The binder covered a largely helical surface of a DUF5611 domain-containing protein from Euryarchaeota, where hydrophobic and charged side chains lay together, bordered by loops and strands.

Target sequence: MQEYKLKRGFKPETDRIHECLKEAFPSEIKEEDGKFVTSYGVLSKITVWIEGKKLAVDTESDTSMTDDELILDSNKRFRDFLYAATGYTAKERLKQAKKEVSK

Starting nanobody (VHH): EVQLVESGGGVVQPGGSLRLSCAASGFTFSKSLMYWYRQAAGIERELIARISSSGTTDYVDSVKGRFTISRDNSENTMYLQMNSLRAEDTGLYYCAKLDARLVFEQVSFIWGQGTLVTVSS

Residues are numbered sequentially along each chain, not by an antibody scheme. At the start, binder L33 in CDR1 and L98 in CDR3 met the target's helical surface around D68 and L72. Further along CDR3, residues 100 to 102 lay against target loops, F104 reached target strand residue Q2, and E105 and V107 returned to the helices.

All structures and binding outcomes here are computed predictions, not experimental findings. Each trial applied swaps to the baseline, the best binder up to that point.

## Trial 1: S32E, L33P, F104I

When S32E, L33P and F104I were made, the binder was predicted to bind worse. Binder S32 had grazed target D68, L33 had packed and formed a backbone hydrogen bond there, and F104 had rested on target Q2. The variant could not be placed reliably. Charge repulsion from D68 and proline's missing amide hydrogen were both plausible causes.

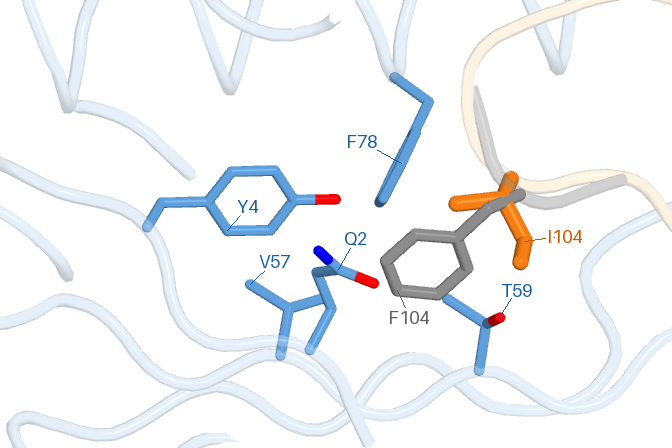
F104I beside target Q2, Y4 and F78, with the old side chain gray, the new one orange and target residues blue. In every panel, a dashed line is a polar contact in that particular model; some don't hold up in repeat predictions, and the text doesn't count them.

## Trial 2: E105Y

With E105Y introduced, the computed verdict for binding was impairment. Binder E105 had formed a salt bridge with target R93, packed against F78 and L82, and made a backbone hydrogen bond to N75. No dependable structure emerged, but losing the charge that paired with R93 probably mattered.

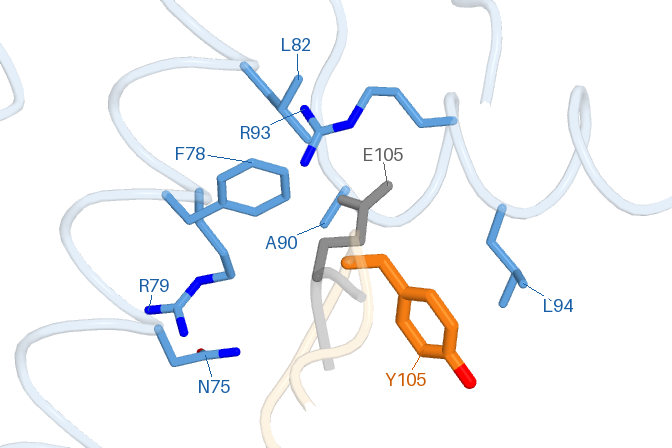
E105Y with target N75, F78, L82 and R93.

## Trial 3: Y35K, A100V, Q106N

Predicted binding with Y35K, A100V and Q106N worsened. Binder A100 had sat against target loop residues T63 and M65, while Y35 had only brushed target L72, and Q106 target N75 and L94. Branched valine might have crowded the loop, but the new arrangement was uncertain and no swap was isolated.

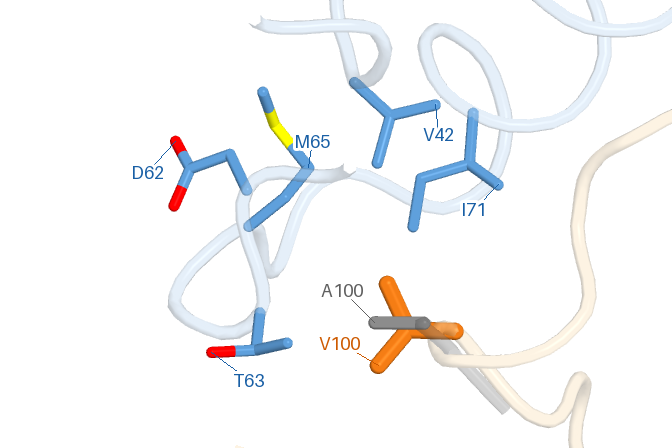
A100V with target V42, T63 and M65.

## Trial 4: L33R, S52N, L98K

For L33R, S52N and L98K, the modelled consequence was weaker binding. Both binder leucines had leaned on target D68, with L98 also covering L72, and S52 in CDR2 had skimmed target E69. Positive charges might seem suited to this acidic patch, yet no convincing complex formed. The leucines' nonpolar packing may have been worth more.

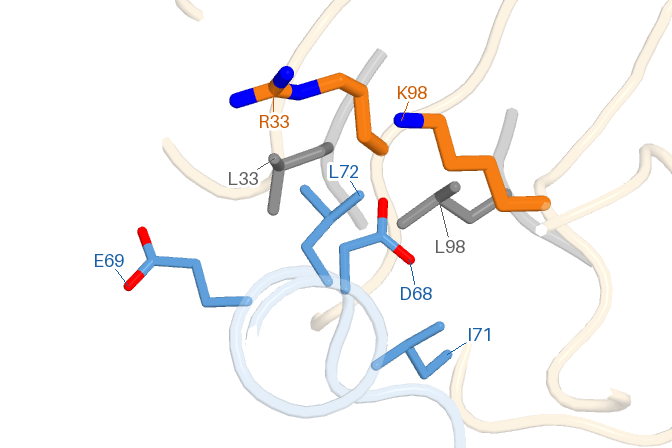
L33R and L98K with target D68, E69, I71 and L72.

## Trial 5: S52N, L98N

S52N and L98N rendered the binder less potent in predicted binding, so the start remained the baseline. Asparagine is close to leucine in size but polar, and presumably made a poorer partner for target L72 at binder position 98. Its contacts could not be established, and S52N may have contributed.

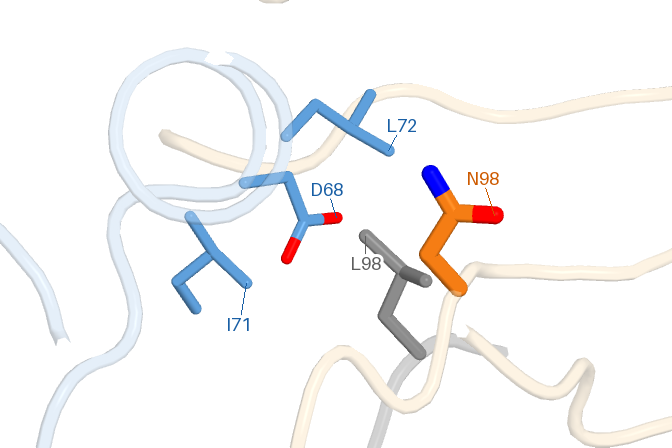
L98N with target D68, I71 and L72.

## Trial 6: S32N

When S32N was made, the binder was predicted to bind better, and the swap was kept. In CDR1, serine had grazed target D68, and asparagine only grazed T66 and D68. The benefit may have been indirect: binder F27 gained packing on target T66, and K97 a hydrogen bond to that residue's backbone. Binder A100 shifted from target T63 and M65 to V42.

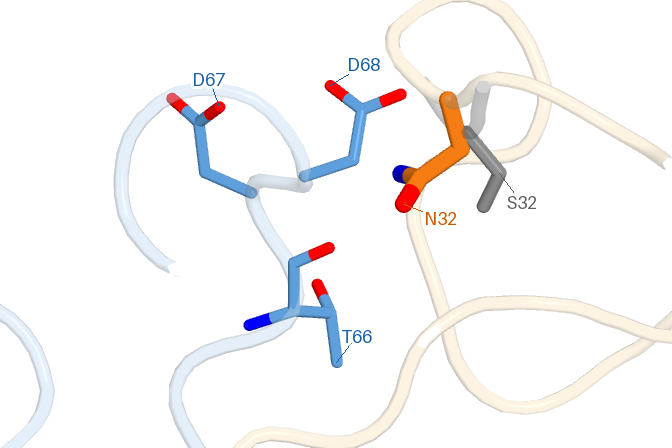
S32N with target T66, D67 and D68.

## Trial 7: L98V, A100P, E105D

With L98V, A100P and E105D introduced, the predicted verdict was severe impairment. In the baseline, binder L98 had contacted target D68 and L72, A100 target V42 and S61, and E105 target Y4, L82 and R93. Shortening two side chains while stiffening CDR3 may have spoiled the fit, though no trustworthy structure showed which change mattered.

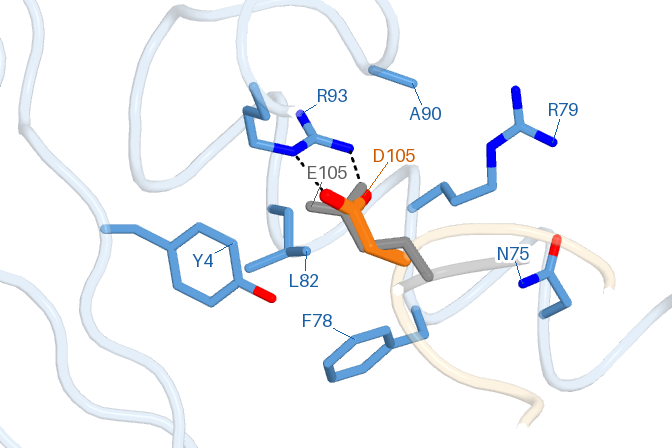
E105D with target Y4, F78, L82 and R93.

## Trial 8: L33I, L98H, E105D

Computed binding with L33I, L98H and E105D improved, and all three entered the baseline. Binder I33 kept the backbone hydrogen bond to target D68 and H98 stayed on L72, although both positions lost packing on D68. Binder D105 retained the salt bridge to target R93, gave up a hydrogen bond to Y4, and gained F78 packing and a backbone hydrogen bond to N75. The shorter acid may have seated the loop better, but it was not tested alone.

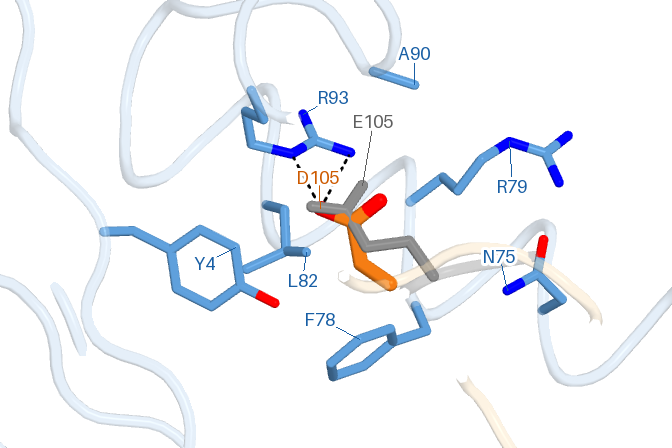
E105D with target Y4, N75, F78 and R93.

## Trial 9: I33H, H98F, V107N

The predicted consequence of I33H, H98F and V107N was much weaker binding. Binder I33, H98 and V107 had met target D68, L72 and N75, respectively. The variant's position was unresolved, so crowding by the new rings and loss of valine's nonpolar contact remained only possible explanations.

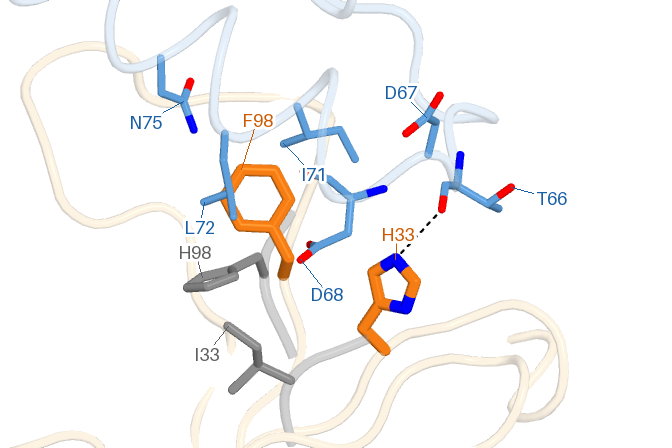
H98F and I33H with target D68, I71, L72 and N75.

## Trial 10: N32D, D99P, D105T

N32D, D99P and D105T left the binder far weaker in the prediction, with no credible bound arrangement. Binder N32 had packed against target D68, where aspartate could be repelled. Threonine could not replace the charge that D105 had offered target R93. Binder D99 had scarcely reached target T63 and I71, but proline could have distorted CDR3.

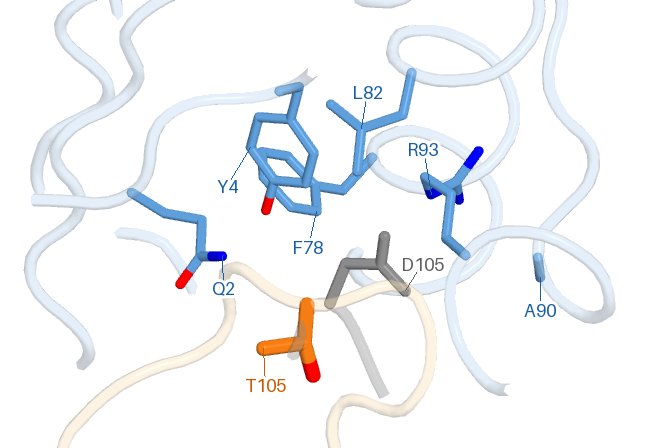
D105T with target Y4, F78, L82 and R93.

## Trial 11: H98L, D99T

Once H98L and D99T were made, the binder was expected to bind better, and both were carried forward. Binder L98 packed against target D68, I71 and L72, where histidine had packed only on L72, while T99 just brushed I71. Leucine's broader fit was a plausible but unisolated cause. Binder N32 also traded packing for a hydrogen bond to target D68, A100 returned from target V42 to T63 and M65, and F27 left target T66.

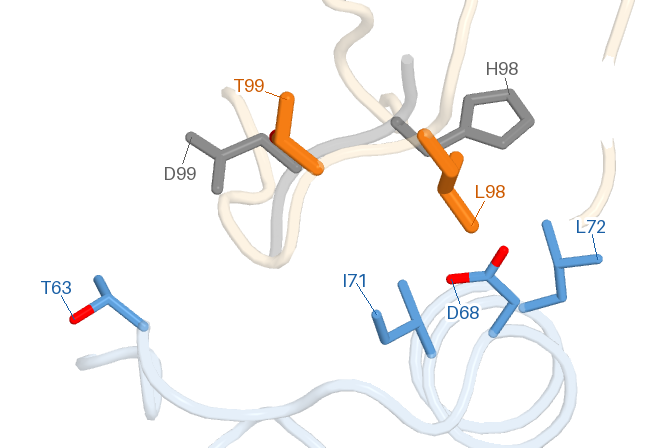
H98L and D99T with target T63, D68, I71 and L72.

## Trial 12: N32S, L98P

With N32S and L98P introduced, the modelled verdict was a large impairment. Binder position 32 lost its hydrogen bond to target D68, and position 98 lost target I71. Proline may have reshaped CDR3, since binder L102 also left target V42 and L43, and A100 left M65. New contacts, including a salt bridge from binder K97 to target D68, did not compensate.

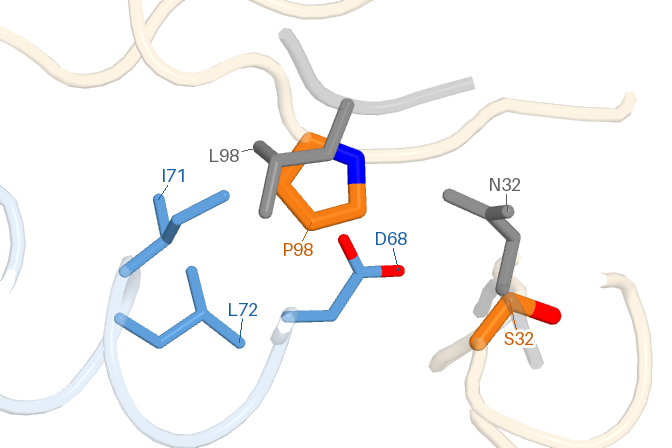
L98P and N32S with target D68, I71 and L72.

## Trial 13: L98I, L102K, F104Y

Predicted binding with L98I, L102K and F104Y worsened sharply. Binder L102 had nestled against target V42, L43 and N75, a partly hydrophobic site likely to disfavor lysine. The other swaps, facing target L72 and Q2, were chemically milder, but without a reliable complex they could not be cleared.

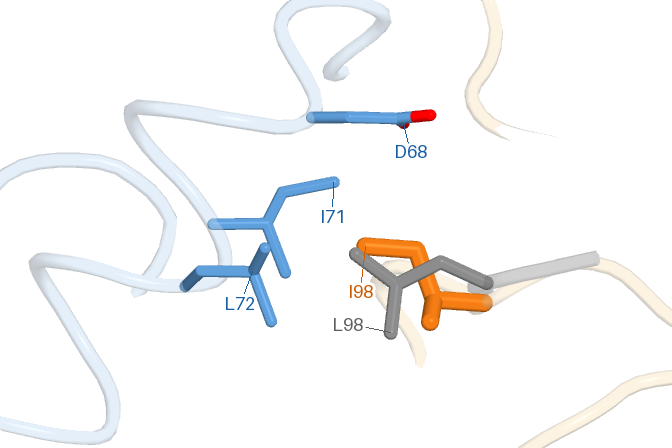
L98I with target D68, I71 and L72.

## Trial 14: L98F

For L98F alone, the computed consequence was far weaker binding. Binder L98 had fitted against target D68, I71 and L72, whereas the variant had no well-defined placement. Hydrophobicity was evidently insufficient, and the larger, rigid ring may not have fitted against the helix.

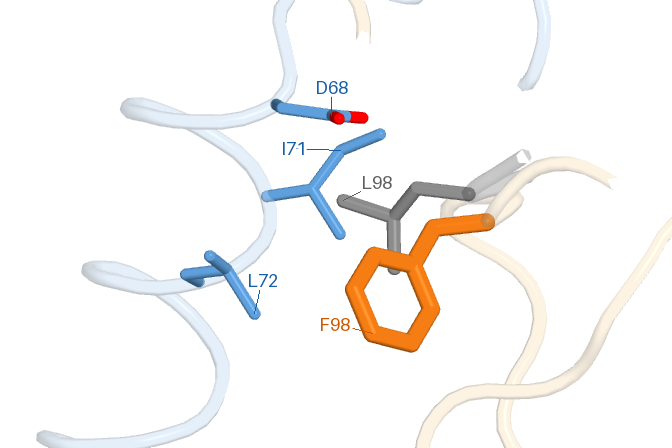
L98F with target D68, I71 and L72.

## Trial 15: F104H

F104H left the binder about equally potent in predicted binding, and the baseline kept F104. Histidine preserved the packing on target Q2 and added a hydrogen bond to it. That bond may have done little more than replace one to water.

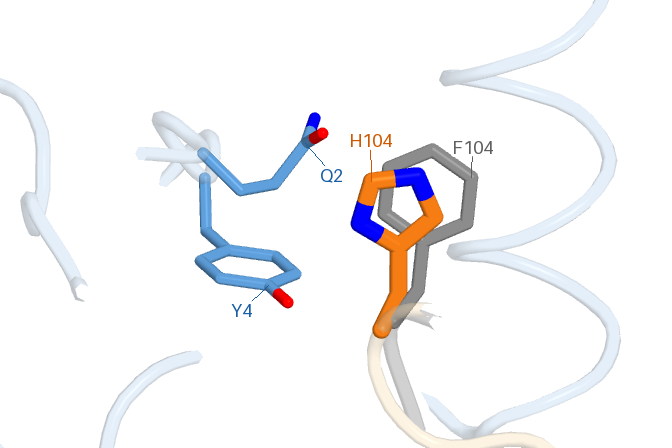
F104H with target Q2 and Y4.

## Trial 16: N32S, A100P, F104H

When N32S, A100P and F104H were made, the binder was predicted to bind better and became the baseline. Binder S32 gave up the hydrogen bond to target D68, H104 added one to Q2, and I33 gained packing on target E69. Binder P100 lay against target T63 and M65, as alanine had. Proline may have steadied the loop's bound shape, though no variant separated its effect from the others.

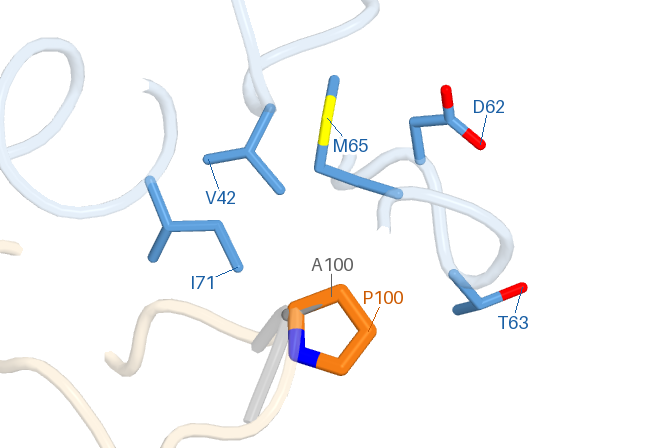
A100P with target V42, T63 and M65.

## Trial 17: I33L, L98I, H104F

With I33L, L98I and H104F introduced, the predicted verdict was impairment. Binder L33 held target D68 but exchanged E69 for L72, I98 added target I71, and F104 lost the hydrogen bond to target Q2. These contacts did not clearly explain the decline, especially as the two rings at 104 had performed alike earlier.

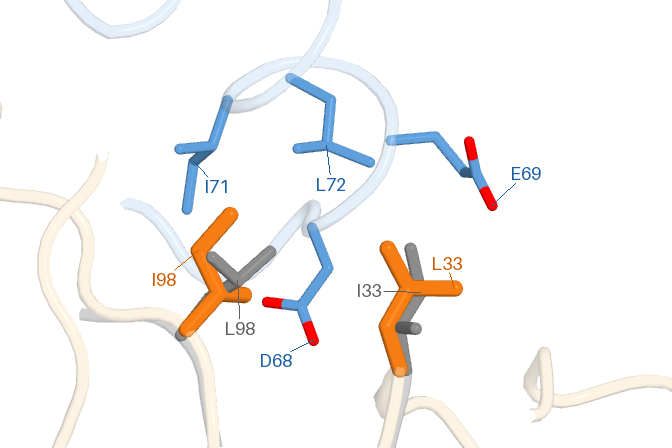
I33L and L98I with target D68, E69, I71 and L72.

## Trial 18: H104V, Q106G, V107I

Modelled binding with H104V, Q106G and V107I worsened greatly. Binder position 104 moved from target Q2 to Y4, position 106 lost its hydrogen bond to target R79, and position 107 moved from target N75 to L72. The unchanged binder D105 lost backbone hydrogen bonds to target N75 and R79 and packing on F78, suggesting that the whole segment had slipped.

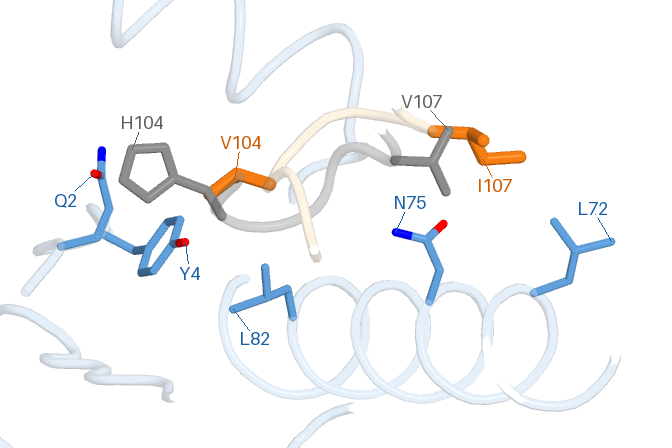
H104V and V107I with target Q2, Y4, L72 and N75.

## Trial 19: V107Y

The predicted consequence of V107Y was much poorer binding. Tyrosine kept valine's contact with target N75 and also reached L72 and R79. However, binder D105 lost its backbone hydrogen bond to target N75, and Q106 its bond to target R79. The added bulk probably displaced these neighbors.

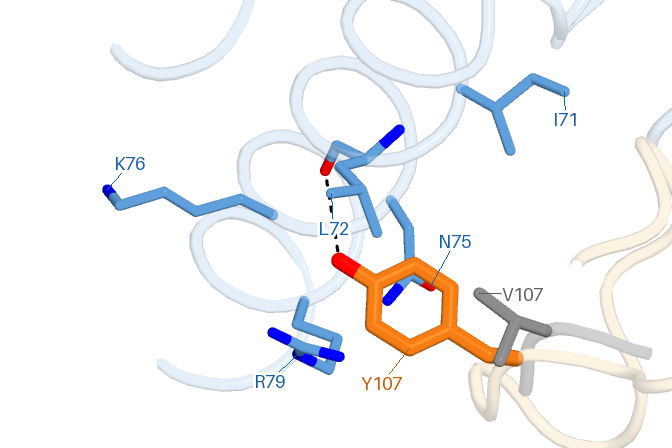
V107Y with target L72, N75 and R79.

## The resulting design

The best design came from trial 16 and was predicted to bind far better than the start. It carried L33I, D99T, A100P, F104H and E105D, with positions 32 and 98 back at their starting residues.

Final sequence: EVQLVESGGGVVQPGGSLRLSCAASGFTFSKSIMYWYRQAAGIERELIARISSSGTTDYVDSVKGRFTISRDNSENTMYLQMNSLRAEDTGLYYCAKLTPRLVHDQVSFIWGQGTLVTVSS

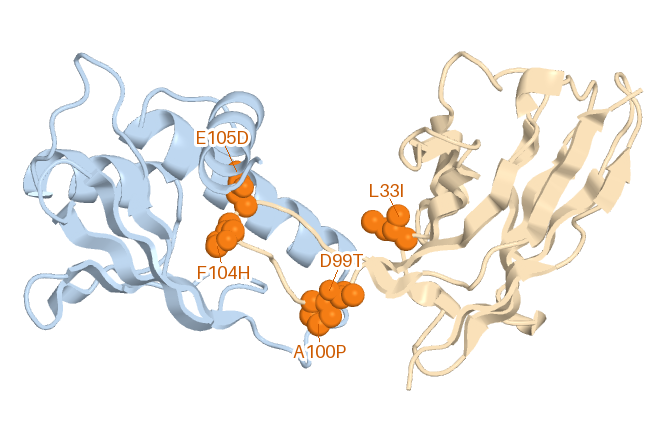
The final complex, with the target pale blue, the binder pale orange and side chains that differ from the start as orange spheres.

## What the predictions favored

CDR3 carried most of the confidently modelled interface. The predictions favored leucine at binder 98 against target D68 and L72, and an acid at 105, aspartate in the best design, pairing with target R79 and R93 beside F78 and L82. Binder Q106 hydrogen-bonded to target R79, and compact V107 fitted against target N75.

At the target loops, the favored designs placed proline or alanine at 100 against T63 and M65, and leucine at 102 against V42 and L43. Either histidine or phenylalanine at 104 suited target Q2. In CDR1, an aliphatic residue at 33 kept the backbone hydrogen bond to target D68, while N32 helped in one background but was dispensable later.

The clearest things to avoid, from single swaps, were phenylalanine at 98 and tyrosine at 105 or 107. Combined swaps argued more tentatively against acids at 32, positive charges at 33, 98 or 102, and proline at 33, 98 or 99. Overall, the predictions favored close-fitting side chains that preserved the hydrogen bonds from binder 105 and 106 to the target's helical surface.